Substitutions in a nanobody against a DUF465 domain-containing protein

Target, a DUF465 domain-containing protein from Pseudomonadota: MNALTDLSMKTDEVLRVELGVFKREHRDLDEEIREMQERGVGDALTIQRLKRKKLHLKDRIALIEDRLFPDIIA

Starting nanobody (VHH): EVQLVESGGGVVQPGGSLRLSCVASRITSGRSIMAWYRQTPGNQRDWLATIAGIIVTDYADSVKGRFTVSRDNAKNTVYLQMNSLRPEDTALYYCRDAVRDYWGQGTLVTVSS

The site is almost entirely helical. One stretch of the target presents the acidic E25, D28, E31, E32 and E35, along with the hydrophobic F22, L29, I33 and M36, and ends at R39. V41 lies in a loop, and a second helical stretch contributes R49, L50, K53 and L57. The starting nanobody meets this surface with all three CDRs and a little of its framework.

All structures and binding changes described here come from computation, with nothing measured in an experiment. Positions are counted sequentially along each chain, without an antibody numbering scheme. Each variant is compared with the parent, meaning the best design up to that point.

1. G to L at position 53, in CDR2, is predicted to destabilize the complex severely. The parent's G53 only grazes target E25, and the leucine variant cannot be placed reliably on the target. The next two binder residues, I54 and I55, both contact E25, so a bulky side chain may crowd this part of the loop or alter a backbone shape that glycine permits.

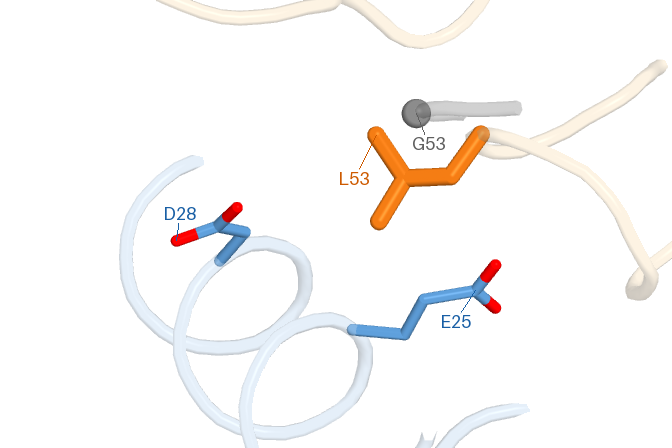
G to L at position 53 near target E25 and D28, with the old side chain in gray, the new one in orange and target residues in blue, as in every close-up. Each close-up shows one of several predicted models, with close polar atoms joined by dashes; the discussion ignores those that don't recur across predictions.

2. D to E at position 58, also in CDR2, is predicted to be strongly deleterious. In the parent, D58 forms a salt bridge with target R49 and rests against target K53. Glutamate keeps the negative charge that suits this basic patch, yet the variant's binding mode is uncertain. One inference is that the extra methylene puts the carboxylate in the wrong place for the same pairing.

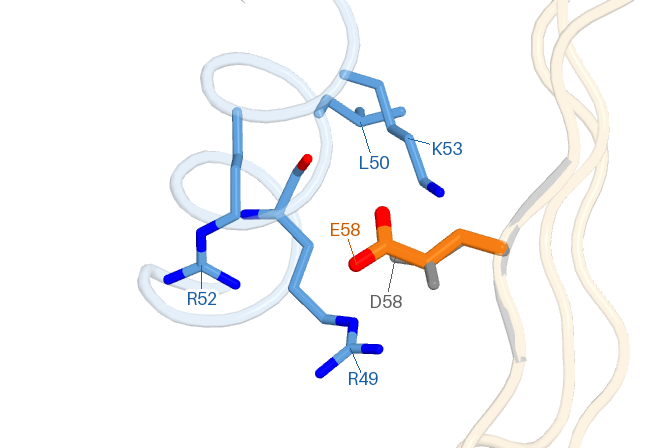
D to E at position 58, overlaid on the parent's pose, with target R49, L50, R52 and K53.

3. With S to F at position 32, in CDR1, the complex is predicted to be much less stable. The binder's serine makes only marginal contact with target E32, and the phenylalanine variant has no dependable docking arrangement. A large nonpolar ring may fit poorly beside that carboxylate, though so light a contact explains little.

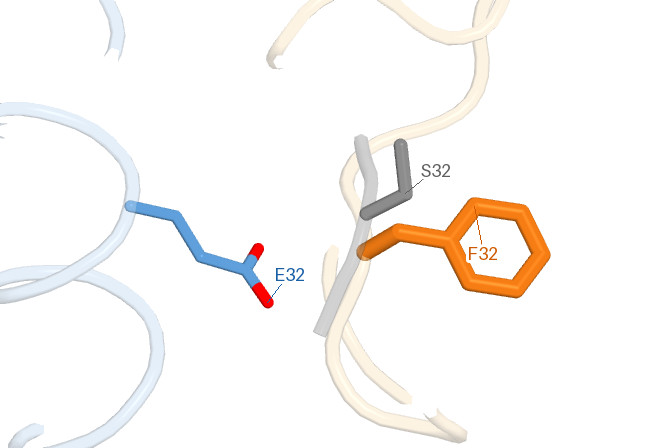
S to F at position 32, beside target E32.

4. R to Y at position 100, in CDR3, is predicted to destabilize the complex by a wide margin. The parent's R100 lies against target R39, and no clear interface emerges with tyrosine. Removing a positive charge next to another arginine might seem helpful, but the surrounding target surface is acidic and may favor keeping it.

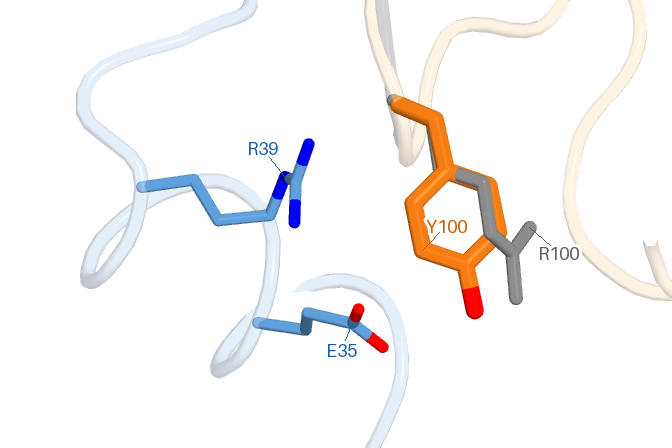
R to Y at position 100, superimposed on the parent's pose, with target E35 and R39.

5. A to F at position 98, in CDR3, is predicted to be highly deleterious. The binder's A98 just brushes target M36 and V41. Those hydrophobic neighbors could in principle welcome an aromatic ring, but the variant's position on the target is unresolved. There may be too little room for a side chain of this size.

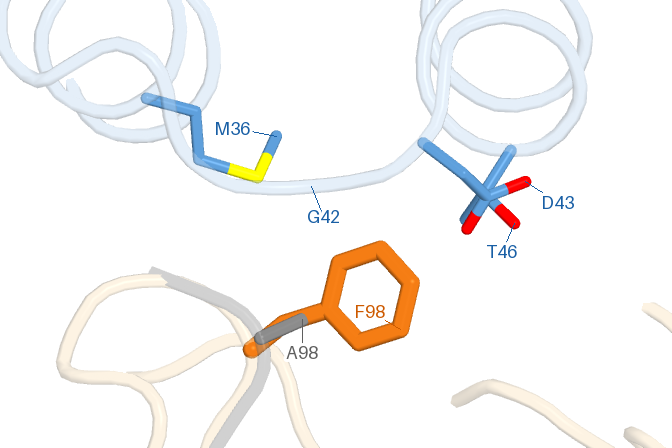
A to F at position 98, with target M36, G42, D43 and T46.

6. A large destabilization is predicted for R to K at position 100. Lysine preserves the charge of the arginine that lies along target R39, but the variant yields no trustworthy model of the complex. Taken with the tyrosine result, this suggests that charge alone is insufficient, and that arginine's reach or its flat guanidinium group matters.

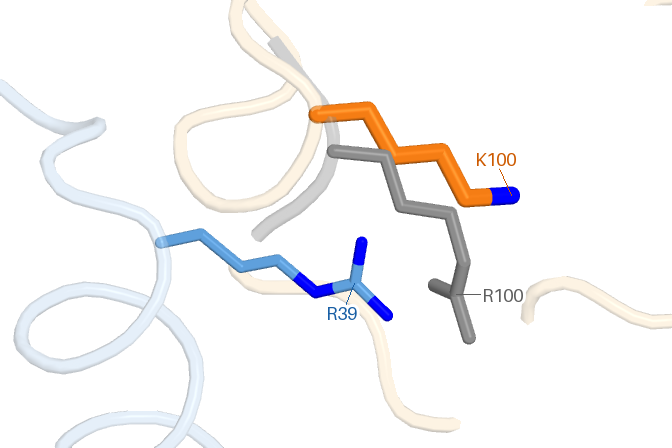
R to K at position 100, next to target R39.

7. V to E at position 99, in CDR3, is predicted to be sharply deleterious. The parent's valine sits against target E32, E35 and M36, while the glutamate variant lacks a well-defined bound arrangement. The substitution would put a longer, negatively charged side chain beside two target carboxylates, so repulsion is a plausible cause.

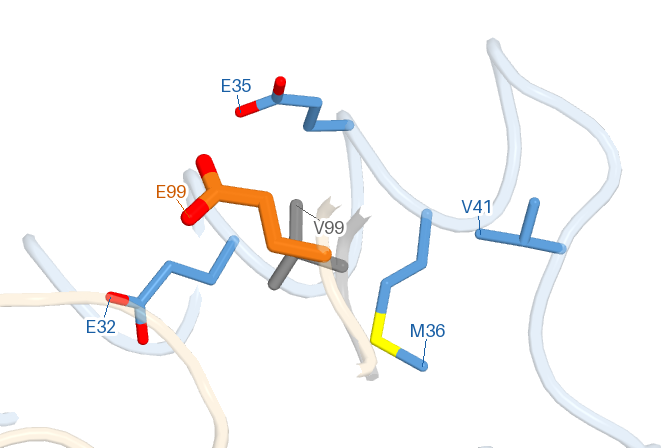
V to E at position 99, laid over the parent's pose, with target E32, E35, M36 and V41.

8. I to S at position 55, in CDR2, is predicted to destabilize the complex greatly. The binder's isoleucine makes close contact with target F22 and E25, and with serine the interface can no longer be modelled with confidence. A short polar side chain probably cannot replace the nonpolar surface that isoleucine offers the aromatic ring.

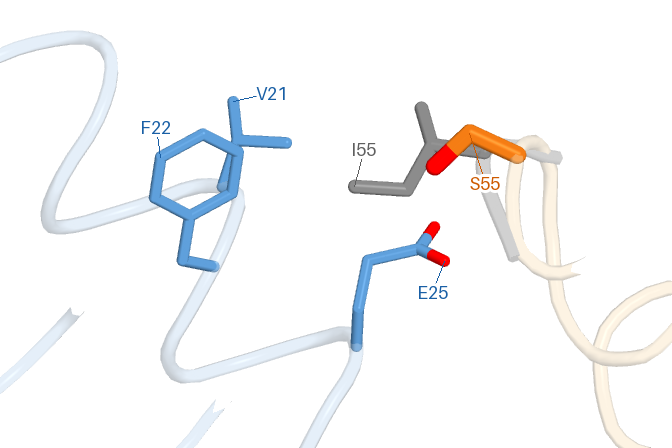
I to S at position 55, with target V21, F22 and E25.

9. S to I at position 32 is predicted to be very deleterious. The serine's faint contact with target E32 gives way to an uncertain placement of the whole nanobody. Both replacements here are larger and nonpolar, which hints that CDR1 needs a small or polar residue at this point, perhaps to hold its own shape.

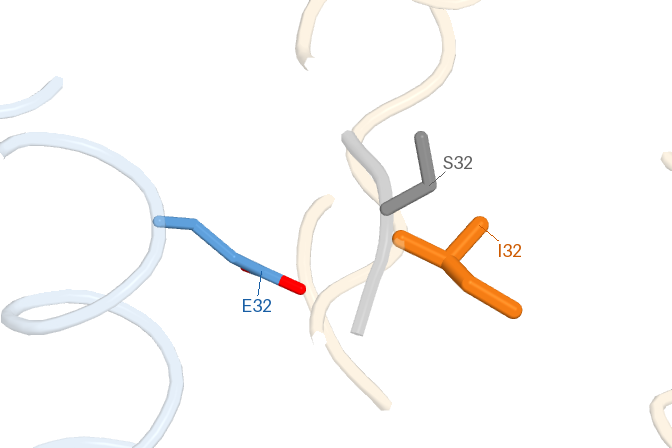
S to I at position 32, superimposed on the parent's pose, beside target E32.

10. For I to L at position 33, in CDR1, the prediction is a major destabilization. The binder's I33 nestles against target E32 and L50, spanning the two helical stretches, and the leucine variant does not settle into a credible complex. The two side chains match in size and are both hydrophobic, so the position of the branch probably matters for the fit.

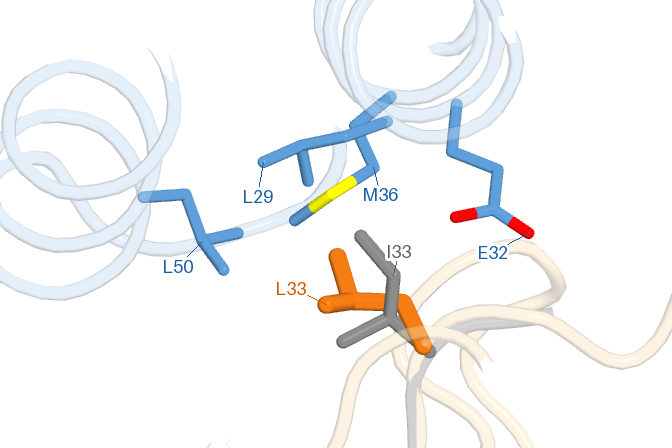
I to L at position 33, overlaid on the parent's pose, with target L29, E32, M36 and L50.

11. I to R at position 55 is predicted to be severely deleterious. Arginine could in principle pair with target E25, but it gives up the isoleucine that covers target F22, and no reliable binding geometry is found. Since a small polar residue and a long charged one both fare badly, compact hydrophobic packing appears to be what this position supplies.

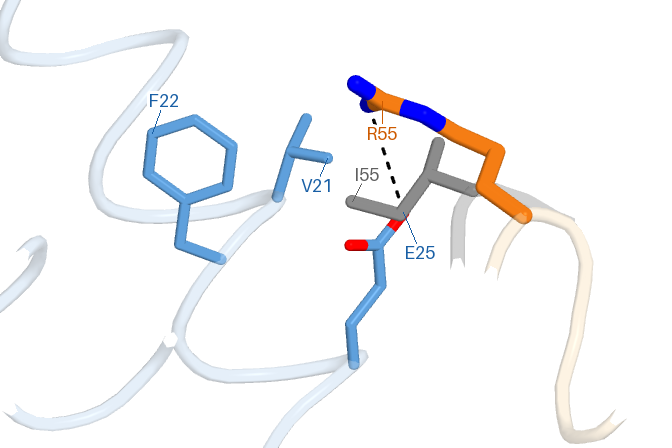
I to R at position 55, with target V21, F22 and E25.

12. V to T at position 99 is predicted to stabilize the complex. Threonine retains the valine's contacts with target E32, E35 and M36 and adds a hydrogen bond to E32. It has nearly the same shape as valine, with a hydroxyl in place of one methyl group. That likely lets it serve the acidic surface without the extra length and negative charge of glutamate. This variant becomes the parent.

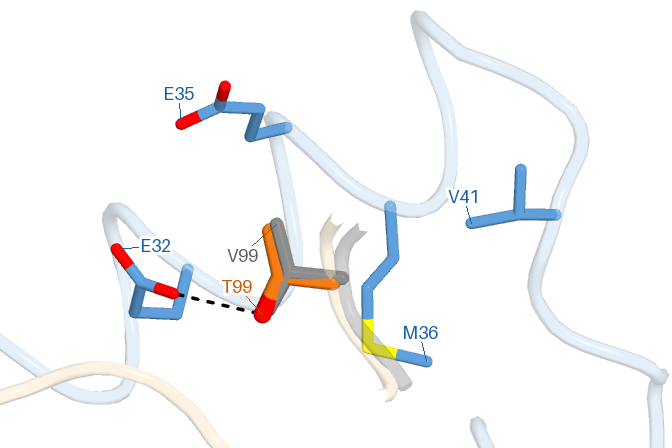
V to T at position 99, with target E32, E35, M36 and V41.

13. R to H at position 31, in CDR1, is predicted to destabilize the complex substantially. In the parent carrying T99, R31 forms salt bridges with target D28, E31 and E32, and also lies against D28 and E32. Histidine keeps only the packing against D28. Being shorter and mostly uncharged at neutral pH, it seems unable to engage the acidic cluster as arginine does.

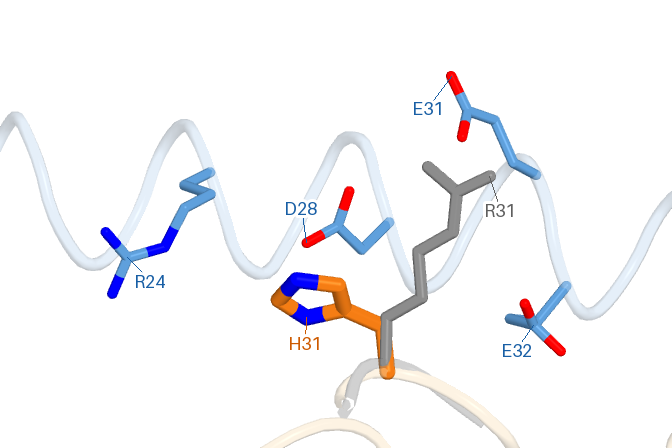
R to H at position 31, with target R24, D28, E31 and E32.

14. G to V at position 53 is predicted to be strongly deleterious. The binder's glycine again has only glancing contact with target E25, and the valine variant's orientation on the target is in doubt. Valine is smaller than leucine but also fares badly, consistent with a need for glycine's minimal size or backbone freedom.

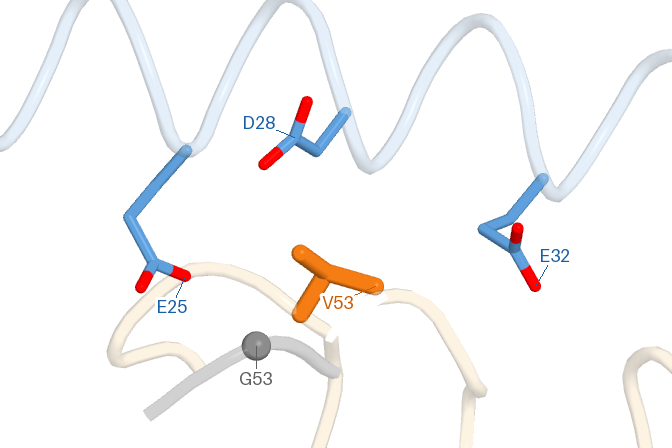
G to V at position 53, laid over the parent's pose, with target E25, D28 and E32.

15. R to W at position 100 is predicted to leave the complex far less stable. In the current parent, R100 forms salt bridges with target E32 and E35 while lying against the like-charged target R39. Tryptophan cannot make those ion pairs, and the variant gives no convincing interface. With tyrosine and lysine also disfavored, the position seems to need arginine's charge and shape together.

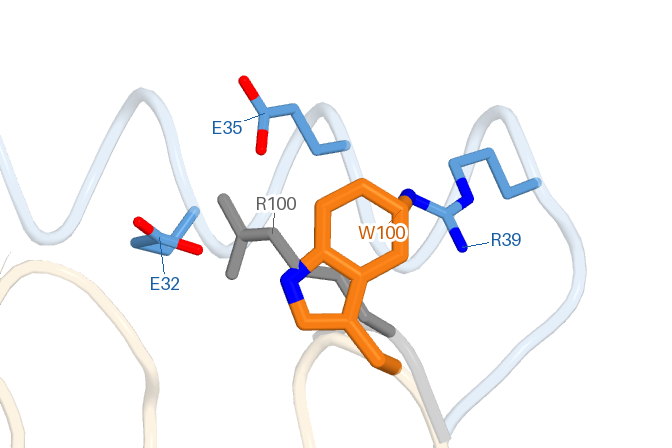
R to W at position 100, with target E32, E35 and R39.

16. D to G at position 101, in CDR3, is predicted to be beneficial. The parent's aspartate rests on target V41, whereas glycine scarcely reaches it, so added contact at this position does not explain the gain. Removing a carboxylate from beside a hydrophobic residue may help, as may extra freedom in the loop. The substitution is kept alongside T99.

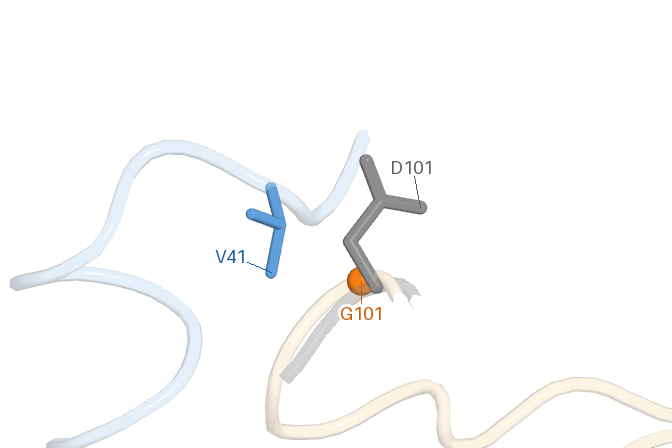
D to G at position 101, beside target V41.

The best design carries V to T at position 99 and D to G at position 101. It is predicted to form a much more stable complex than the starting nanobody, and its interface is modelled with confidence.

Final nanobody: EVQLVESGGGVVQPGGSLRLSCVASRITSGRSIMAWYRQTPGNQRDWLATIAGIIVTDYADSVKGRFTVSRDNAKNTVYLQMNSLRPEDTALYYCRDATRGYWGQGTLVTVSS

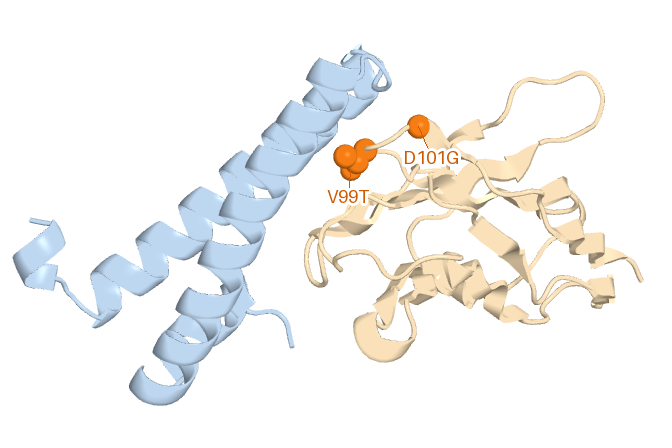
The whole final complex, with the target in pale blue, the binder in pale orange and the side chains that differ from the start as orange spheres.

Against the target's acidic face, the predictions favor binder arginines at positions 31 and 100, the first pairing with D28, E31 and E32 and the second with E32 and E35. They also favor a small hydrogen-bond donor, threonine, at binder position 99, facing target E32. On the basic side, they prefer the short aspartate at binder position 58, paired with target R49. Isoleucine is favored at binder position 33, against target L29, E32 and L50, and at position 55, against target F22.

In the final model, the CDR2 backbone also helps carry the interface, with hydrogen bonds from binder I54 and I55 to target E25, from T57 to target K53, and from Y59 to target R49. Binder W47 and V56 rest on target R49 and K53, respectively, although neither is varied here.

The predictions favor glycine over aspartate at binder position 101. They argue against larger hydrophobic residues at the lightly contacting binder positions 32, 53 and 98, negative charge at 99, and polar or charged replacements at 55. Even conservative swaps at 33, 58 and 100 are disfavored, so the modelled site appears to want a particular side-chain shape as well as matching chemistry.